The target is a Thioredoxin family protein from Chloroflexota, and the sequence shown may be one domain of it.

Target: MTGKDRLKIDLLYFEGCPSWQEALSNLKTALLRKGVAAEIRPIRVEDEAQAAALRFNGSPSFQIDGRDWWPEERQGYPLCCRVYPTQAGLRGAPGVEMLQAKLDEILL

Starting nanobody, numbered sequentially along the chain: QVQLQESGGGLVQAGGSLRLSCAASGNISSIDTYGWYRQAPGKEREFVAAISWSGSTYYADSVKGRFTISRDNAKNTVYLQMNSLKPEDTAVYYCASDLLDYWGQGTQVTVSS

Here is the predicted structure of the unmutated complex.
Amino acid sequence: MTGKDRLKIDLLYFEGCPSWQEALSNLKTALLRKGVAAEIRPIRVEDEAQAAALRFNGSPSFQIDGRDWWPEERQGYPLCCRVYPTQAGLRGAPGVEMLQAKLDEILL
Amino acid sequence: QVQLQESGGGLVQAGGSLRLSCAASGNISSIDTYGWYRQAPGKEREFVAAISWSGSTYYADSVKGRFTISRDNAKNTVYLQMNSLKPEDTAVYYCASDLLDYWGQGTQVTVSS
């Protein structure tokens, strides 16, 4: 992979879940620490039809090319908050280290 | 458009200290995290330190305990306090915005033994 291509990251969120701003900040920090150039596209998910079309796994979620960074098997796509198992416990946003580890996987 | 301007580099003896500054101007309201990188001759540019909008700080292992990153949001300026400098810290130091969209021109730090 050339270092000139910017990674295109979709941040899917539902306004009723307040952690998406923390998730955005954590992602920016992880990208900077990893030296990864990126374009972040916030996508506000407003209804269940849109959630299903985007395969939205709860707010916030990160996708590249329509693929969720932590894939889940789901029977539906409700507008809800997502819970992440961080080192500090269950949180509404992934931590910087979780995001760095995922970036390492994506860039391989 | 964003401009980042580093200052404070120079020549210093090993064990000495320098403080680098990075002044940010332009359309900076969307920038949450700033970082310092460095590049020695013949080496890849490497991460040194980062500071988020909330004040959380991150450091490369090689500089932990010796370097301190800070920011003054009123002045839109990020600082890197470098203590206990070693010859291996010799490099051009660059300030960078998150997403790596914008970079300063760099400031030379030379540490003599």

Every structure and every binding effect described here is computed, not measured, so each outcome is a prediction.

The first variant joins a CDR2 mutation to a CDR3 mutation: S52→K/L100→F. What happens to binding when both side chains grow, one gaining a positive charge and the other an aromatic ring?

Prediction: this variant is much less likely to bind, by the model, and the starting design stays the template. In the template, the binder's S52 only grazes target T29, while L100 lies against target G35, V36 and A37. The variant gets no reliable placement on the target, so there are no new contacts to explain the result, and the pair cannot say which mutation is responsible.

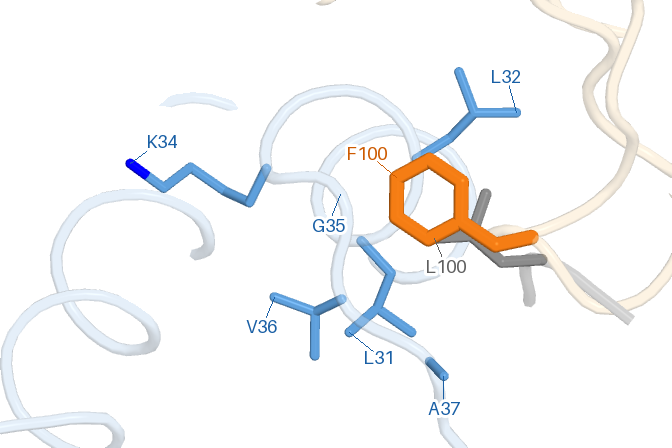
The L100→F mutation laid onto the earlier design's pose, with the old side chain gray, the new one orange and target residues including L32, G35, V36 and A37 blue. Throughout, dashed lines are the polar contacts of just the one model drawn; a bond that most other predictions lack is treated as absent in the text.

Next, two neighbors in CDR1 lose their polar groups: D32→L/T33→A. Can greasy side chains replace a charge and a hydroxyl beside target K28 and T29?

Prediction: binding is about unchanged, and the template stays as it is. D32 gives up its salt bridge with target K28, but L32 reaches target L24, S25 and K28. A33 keeps contact with T29 without the hydrogen bond. Elsewhere, the binder's D98 picks up a salt bridge with K28, which may offset the lost charge pairing.

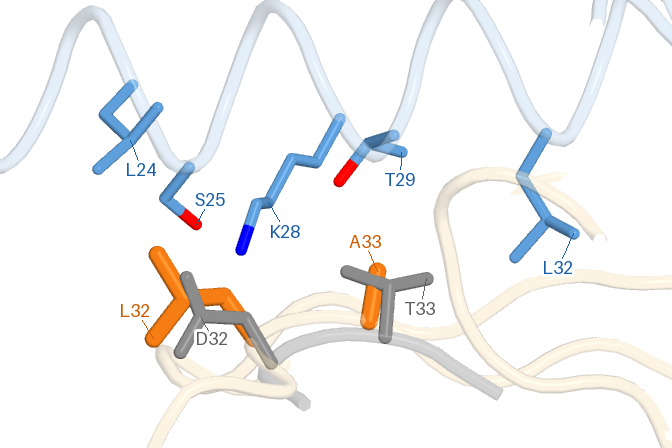
The D32→L/T33→A mutations beside target L24, S25, K28, T29 and L32.

Now CDR1 and CDR2 change together: T33→V/S52→K. Would a branched hydrophobic side chain at 33 and a long, charged one at 52 suit this helical stretch of the target?

Prediction: the variant is expected to enhance affinity by a large margin, and it becomes the new template. V33 now contacts target K28, T29 and L32, where T33 had touched T29 and hydrogen-bonded to it. K52 turns a glancing contact into packing on S25 and a hydrogen bond to N26. The binder's D32 trades its K28 salt bridge for a hydrogen bond to S25. Greater reach at 52 and more hydrophobic contact at 33 plausibly both help, though the pair leaves their shares unknown. K52 is evidently acceptable in this setting.

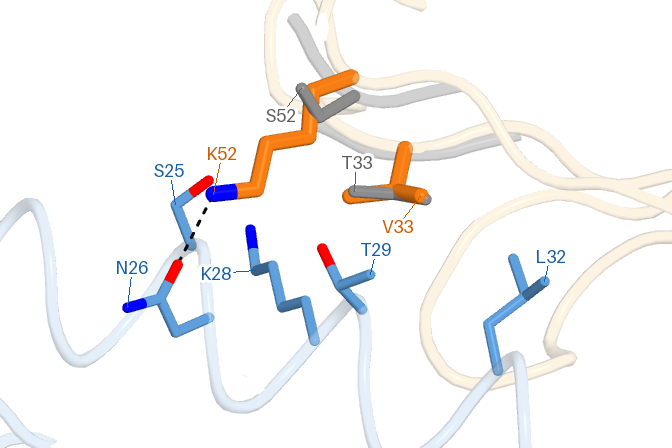
The T33→V/S52→K mutations beside target S25, N26, K28, T29 and L32.

What if a small CDR2 residue becomes a large, charged one while a CDR3 serine gains a methyl group, as in A50→R/S97→T?

Prediction: predicted binding is sharply reduced, so the template is kept. Both original residues sit near target L32 with only slight contact. The model finds no dependable arrangement for the variant. Arginine's bulk and charge beside a leucine are a plausible cause, but S97→T changes at the same time and may contribute.

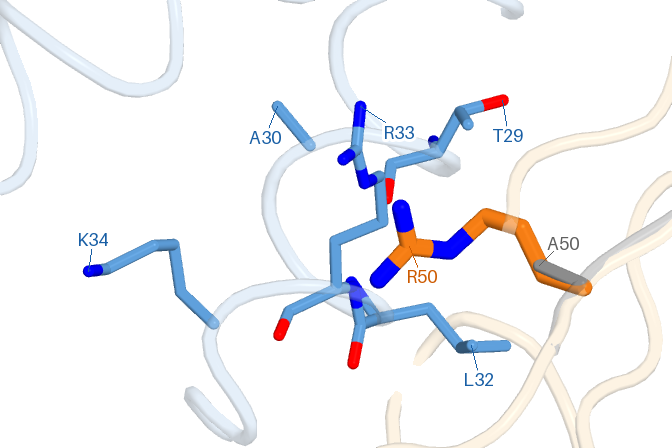
The A50→R mutation laid onto the earlier design's pose, near target T29, L32, R33 and K34.

Two CDR3 positions are altered next: S97→V/L100→P. Does this loop accept a more hydrophobic residue at 97 and a proline at 100?

Prediction: the variant is predicted to diminish binding severely, and the template does not change. S97 makes slight contact with target L32, while L100 packs against L32, G35 and V36. Neither replacement has a trustworthy modeled position. Proline is rigid and smaller than leucine, which may disturb the loop, but the pair cannot isolate that effect.

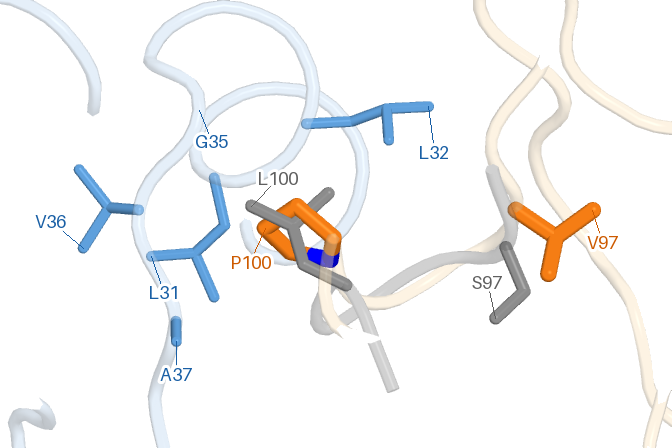
The S97→V/L100→P mutations near target L31, L32, G35, V36 and A37.

A single CDR1 mutation follows: G35→S, in the binder. How much can one small hydroxymethyl group matter at a glycine that only brushes target L32?

Prediction: it is expected to hurt binding badly, and the template remains in place. With no other mutation present, the effect belongs to this one. The model no longer commits to a binding arrangement. Glycine has no side chain, so even serine adds bulk, and a lack of spare room is a reasonable inference.

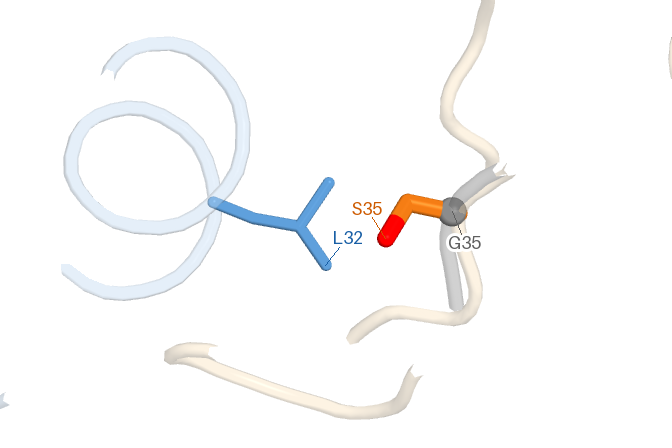
The binder's G35→S mutation laid onto the earlier design's pose, next to target L32.

Consider D32→H/L100→T, which swaps an acid for histidine in CDR1 and a leucine for a smaller, polar residue in CDR3. Can the interface absorb both?

Prediction: the variant is far less likely to bind, by the model, and the template carries on unaltered. D32 had hydrogen-bonded to target S25, and L100 had packed on L32, G35 and V36. No convincing pose replaces those contacts. Threonine offers less hydrophobic surface at 100, a plausible handicap, but the D32 mutation could also matter.

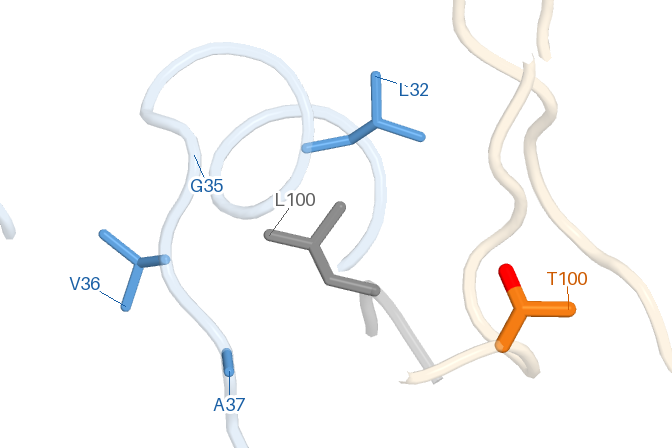
The L100→T mutation laid onto the earlier design's pose, near target L32, G35, V36 and A37.

In CDR3, D98 lies against target K28. What does D98→E do, keeping the negative charge but lengthening the side chain?

Prediction: predicted binding is improved, and E98 enters the template. The glutamate still packs on K28 and now forms a salt bridge with it. V33 loses its listed contacts with K28, T29 and L32, so the gain has a cost. The extra length probably lets the acid pair better with the lysine, and since this mutation stands alone, the predicted benefit is its own.

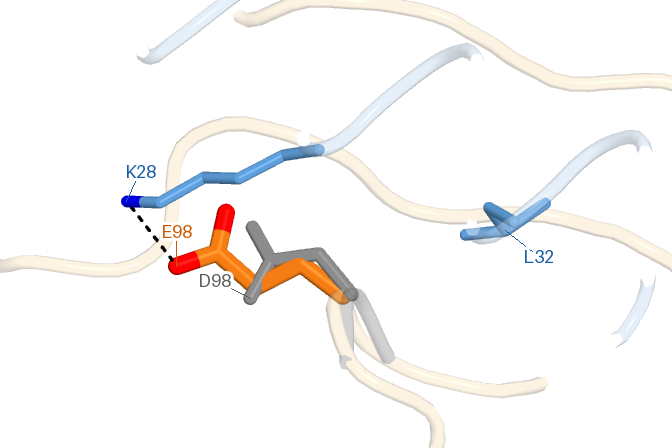
The D98→E mutation beside target K28 and L32.

Two adjacent CDR3 leucines change next: L99→T/L100→F. Is a smaller polar residue at 99 compatible with an aromatic one at 100?

Prediction: the variant is expected to reduce affinity, and the template holds. T99 still packs on target I40 but loses the backbone hydrogen bond to R6 that L99 made. F100 gains M1 and L32, keeps G35 and V36, and gives up A37. The gains make the decline hard to read from contacts alone. The lost hydrogen bond is one candidate, and neither mutation can be singled out.

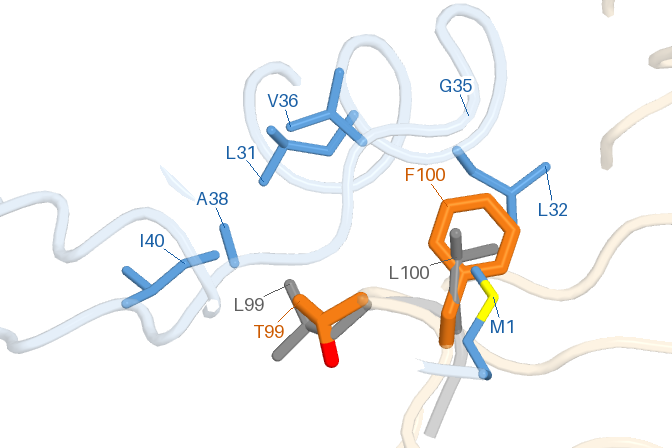
The L99→T/L100→F mutations near target M1, L32, G35, V36 and I40.

L99→T returns with a different partner in Y59→P/L99→T. What comes of removing an aromatic ring at the edge of CDR2 as well?

Prediction: binding is about unchanged, and the template stays. Residue 59 has only marginal contact with target R33 before and after. T99 again packs on I40 without the backbone hydrogen bond to R6. Meanwhile V33 regains K28 and T29, and the binder's Y37 hydrogen-bonds to the backbone of G35. These gains may balance the loss, so T99 need not be costly in itself.

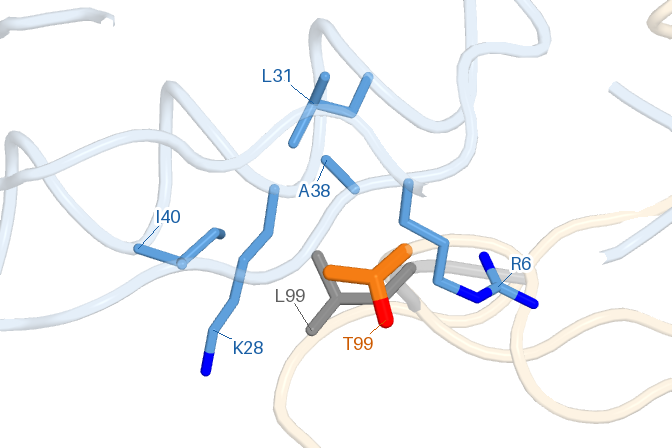
The L99→T mutation beside target R6, K28, L31, A38 and I40.

How does the same CDR3 position respond to a positive charge, when a CDR1 tyrosine is also cut down, in Y34→S/L99→K?

Prediction: the variant is predicted to diminish binding strongly, so the template is retained. S34 keeps the slight contact Y34 had with target L32. K99 loses both the packing on I40 and the hydrogen bond to R6, leaving only a light touch on A37. A charged side chain suits hydrophobic I40 poorly and sits in a region with positive R6. That is a likely factor, though the lost tyrosine is not ruled out.

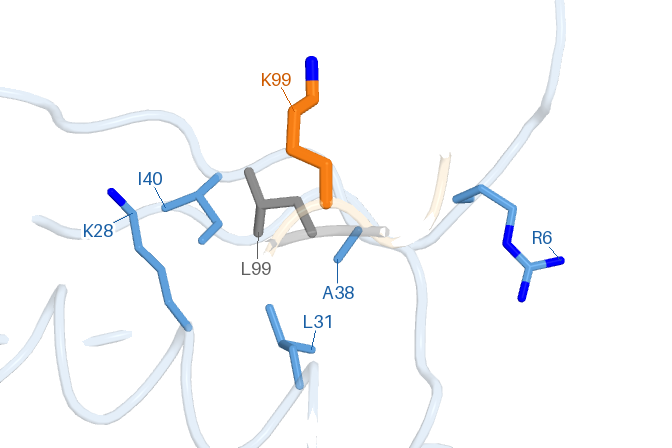
The L99→K mutation beside target R6, K28, L31, A38 and I40.

Back in CDR3, A96→V/L100→F enlarges two hydrophobic residues. Do they find room against the target's leucines?

Prediction: the variant is expected to help, and it becomes the template. The binder's V96 now packs on target L32, which A96 only grazed. F100 covers L31, L32, G35 and V36, while L100 covered G35, V36 and A37. Y37 also hydrogen-bonds to the backbone of G35, although F47 loses L32. More hydrophobic contact is the likely reason, with credit shared between the two mutations. F100 is thus workable in this background.

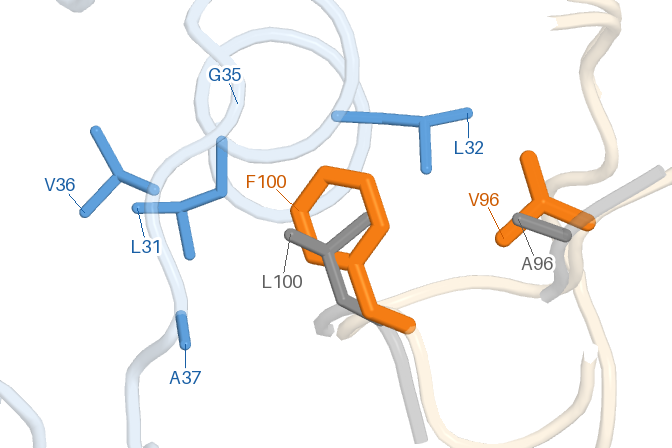
The A96→V/L100→F mutations beside target L31, L32, G35, V36 and A37.

At the end of CDR3, D101 comes close to target R6. Does one more methylene, in D101→E, strengthen that pairing?

Prediction: predicted binding is essentially unchanged, and D101 remains in the template. The aspartate has only weak contact with R6, and the glutamate holds no steady contact at all. The charges are favorable on paper, but the model suggests this site contributes little here.

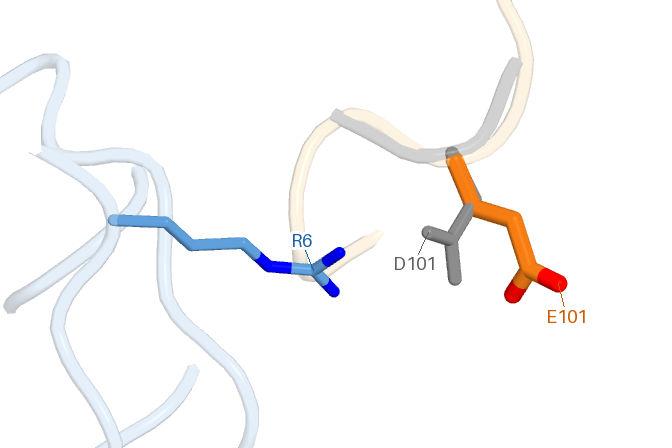
The D101→E mutation near target R6.

What follows from moving the aromatic ring one place along the loop, as L99→F/F100→P does?

Prediction: the variant is much less likely to bind, by the model, and the template survives intact. F99 packs on target A38 and I40, slightly more than L99 did. P100, however, loses every contact F100 made with L31, L32, G35 and V36. V33 gains K28, T29 and L32, apparently without compensating. The lost hydrophobic contact at 100 is the likeliest explanation, though the mutations come as a pair.

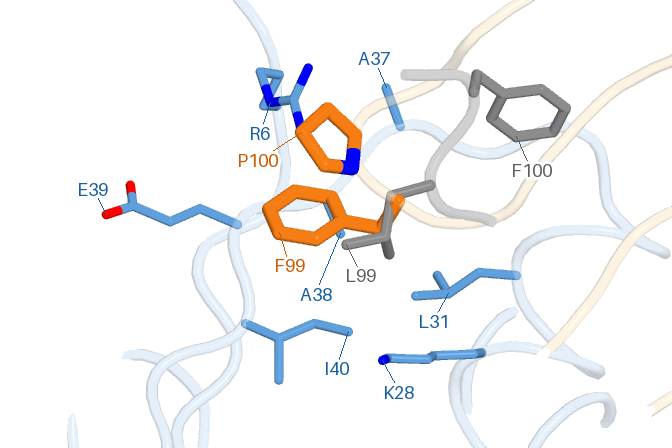
The L99→F/F100→P mutations near target L31, A37, A38 and I40.

CDR2 position 50 is tested alone with A50→W. Can a large aromatic side chain exploit the nearby target L32?

Prediction: it is expected to hurt binding severely, and A50 is kept in the template. The alanine merely skims L32, and the tryptophan variant yields no pose the model trusts. The chemistry matches a leucine, so size is the more plausible problem, and here no second mutation shares the blame.

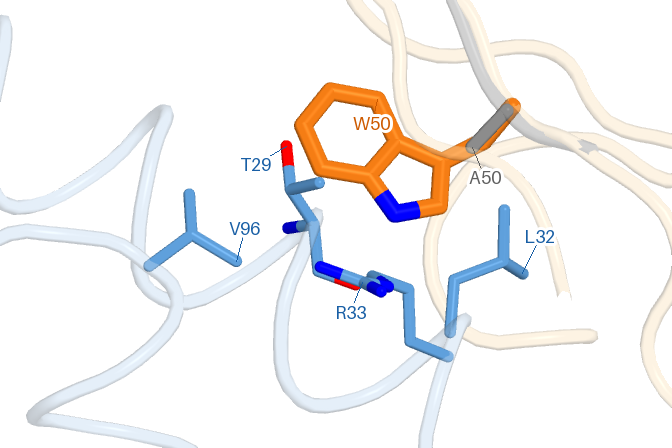
The A50→W mutation laid onto the earlier design's pose, near target T29, L32, R33 and V96.

Two aromatic swaps are combined in Y58→W/V96→Y, one in CDR2 and one in CDR3. Does more aromatic surface bring more binding?

Prediction: predicted binding is greatly reduced, and the template is unaffected. Y58 had packed on target T29, R33 and V96, and the binder's V96 on target L32. The model offers no firm replacement for either set of contacts. Tyrosine may be too large at 96, but this pair alone cannot separate it from W58.

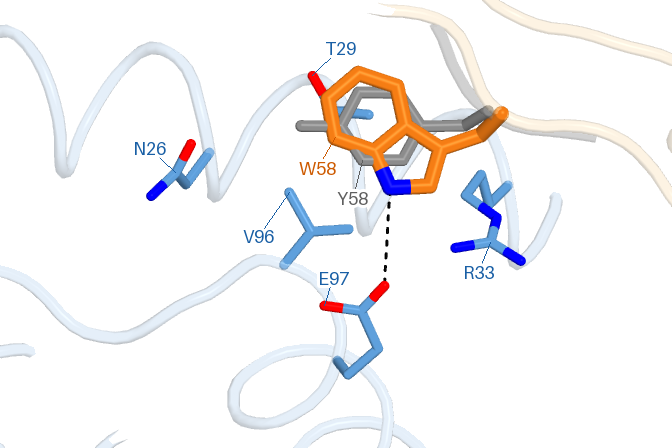
The Y58→W mutation near target T29, R33, V96 and E97.

W58 appears again in Y58→W/D101→Q, this time with a neutral residue near target R6. What does the new partner reveal?

Prediction: binding is about unchanged, so the template stands. W58 packs on the same target residues as Y58: T29, R33 and V96. Q101 loses the faint contact with R6, while K52 gains a hydrogen bond to S25. W58 is therefore tolerable in this setting, which shifts suspicion for the preceding variant toward Y96 without proving it.

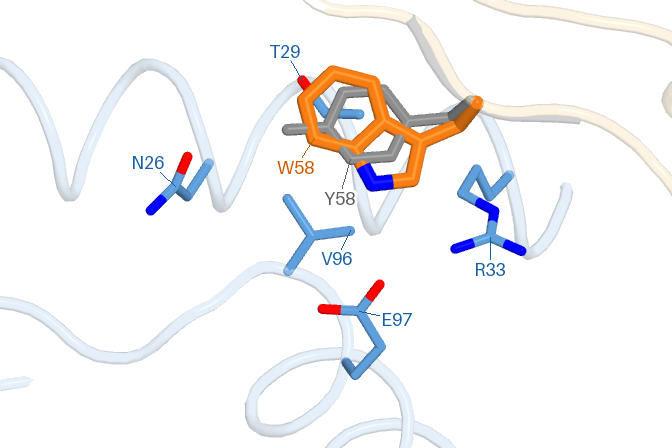
The Y58→W mutation beside target N26, T29, R33, V96 and E97.

The best design overall carries T33→V, S52→K, A96→V, D98→E and L100→F, and its predicted binding is far better than the starting design's.

Final nanobody: QVQLQESGGGLVQAGGSLRLSCAASGNISSIDVYGWYRQAPGKEREFVAAIKWSGSTYYADSVKGRFTISRDNAKNTVYLQMNSLKPEDTAVYYCVSELFDYWGQGTQVTVSS

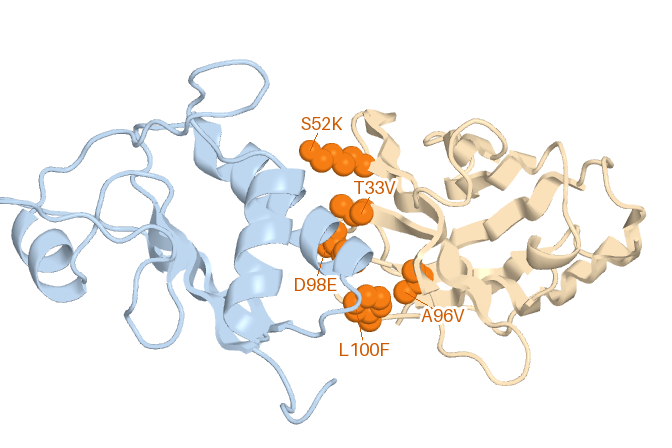
The whole final complex, with the target pale blue, the binder pale orange and the side chains that differ from the start shown as orange spheres.

The predictions favor a binder that matches both the polar and the greasy parts of this site. Toward target S25, N26 and K28, they favor a long, positive side chain at 52, and an acid at 98, where glutamate outperforms aspartate on its own. Valine at 33 arrives together with K52, so its share is uncertain, and its contacts come and go.

Around target L31, L32, G35 and V36, position 100 favors a large hydrophobic side chain. Phenylalanine does well beside V96, but not in every combination, while both variants with proline and the one with threonine fare badly. Valine at 96 adds contact with L32, and tyrosine there is a risk. Position 99 is best kept hydrophobic against I40: threonine gives mixed results, and lysine appears in a poor variant. An aromatic residue at 58 covers T29, R33 and target V96, with tyrosine and tryptophan looking interchangeable.

The clearest warnings concern tight places. The binder's G35 should stay glycine and A50 should stay small, since single mutations there are predicted to be very damaging. Changes at S97 occur only in poor pairs, so caution is sensible but the cause is open. Position 101 near R6 appears to matter little in the improved background.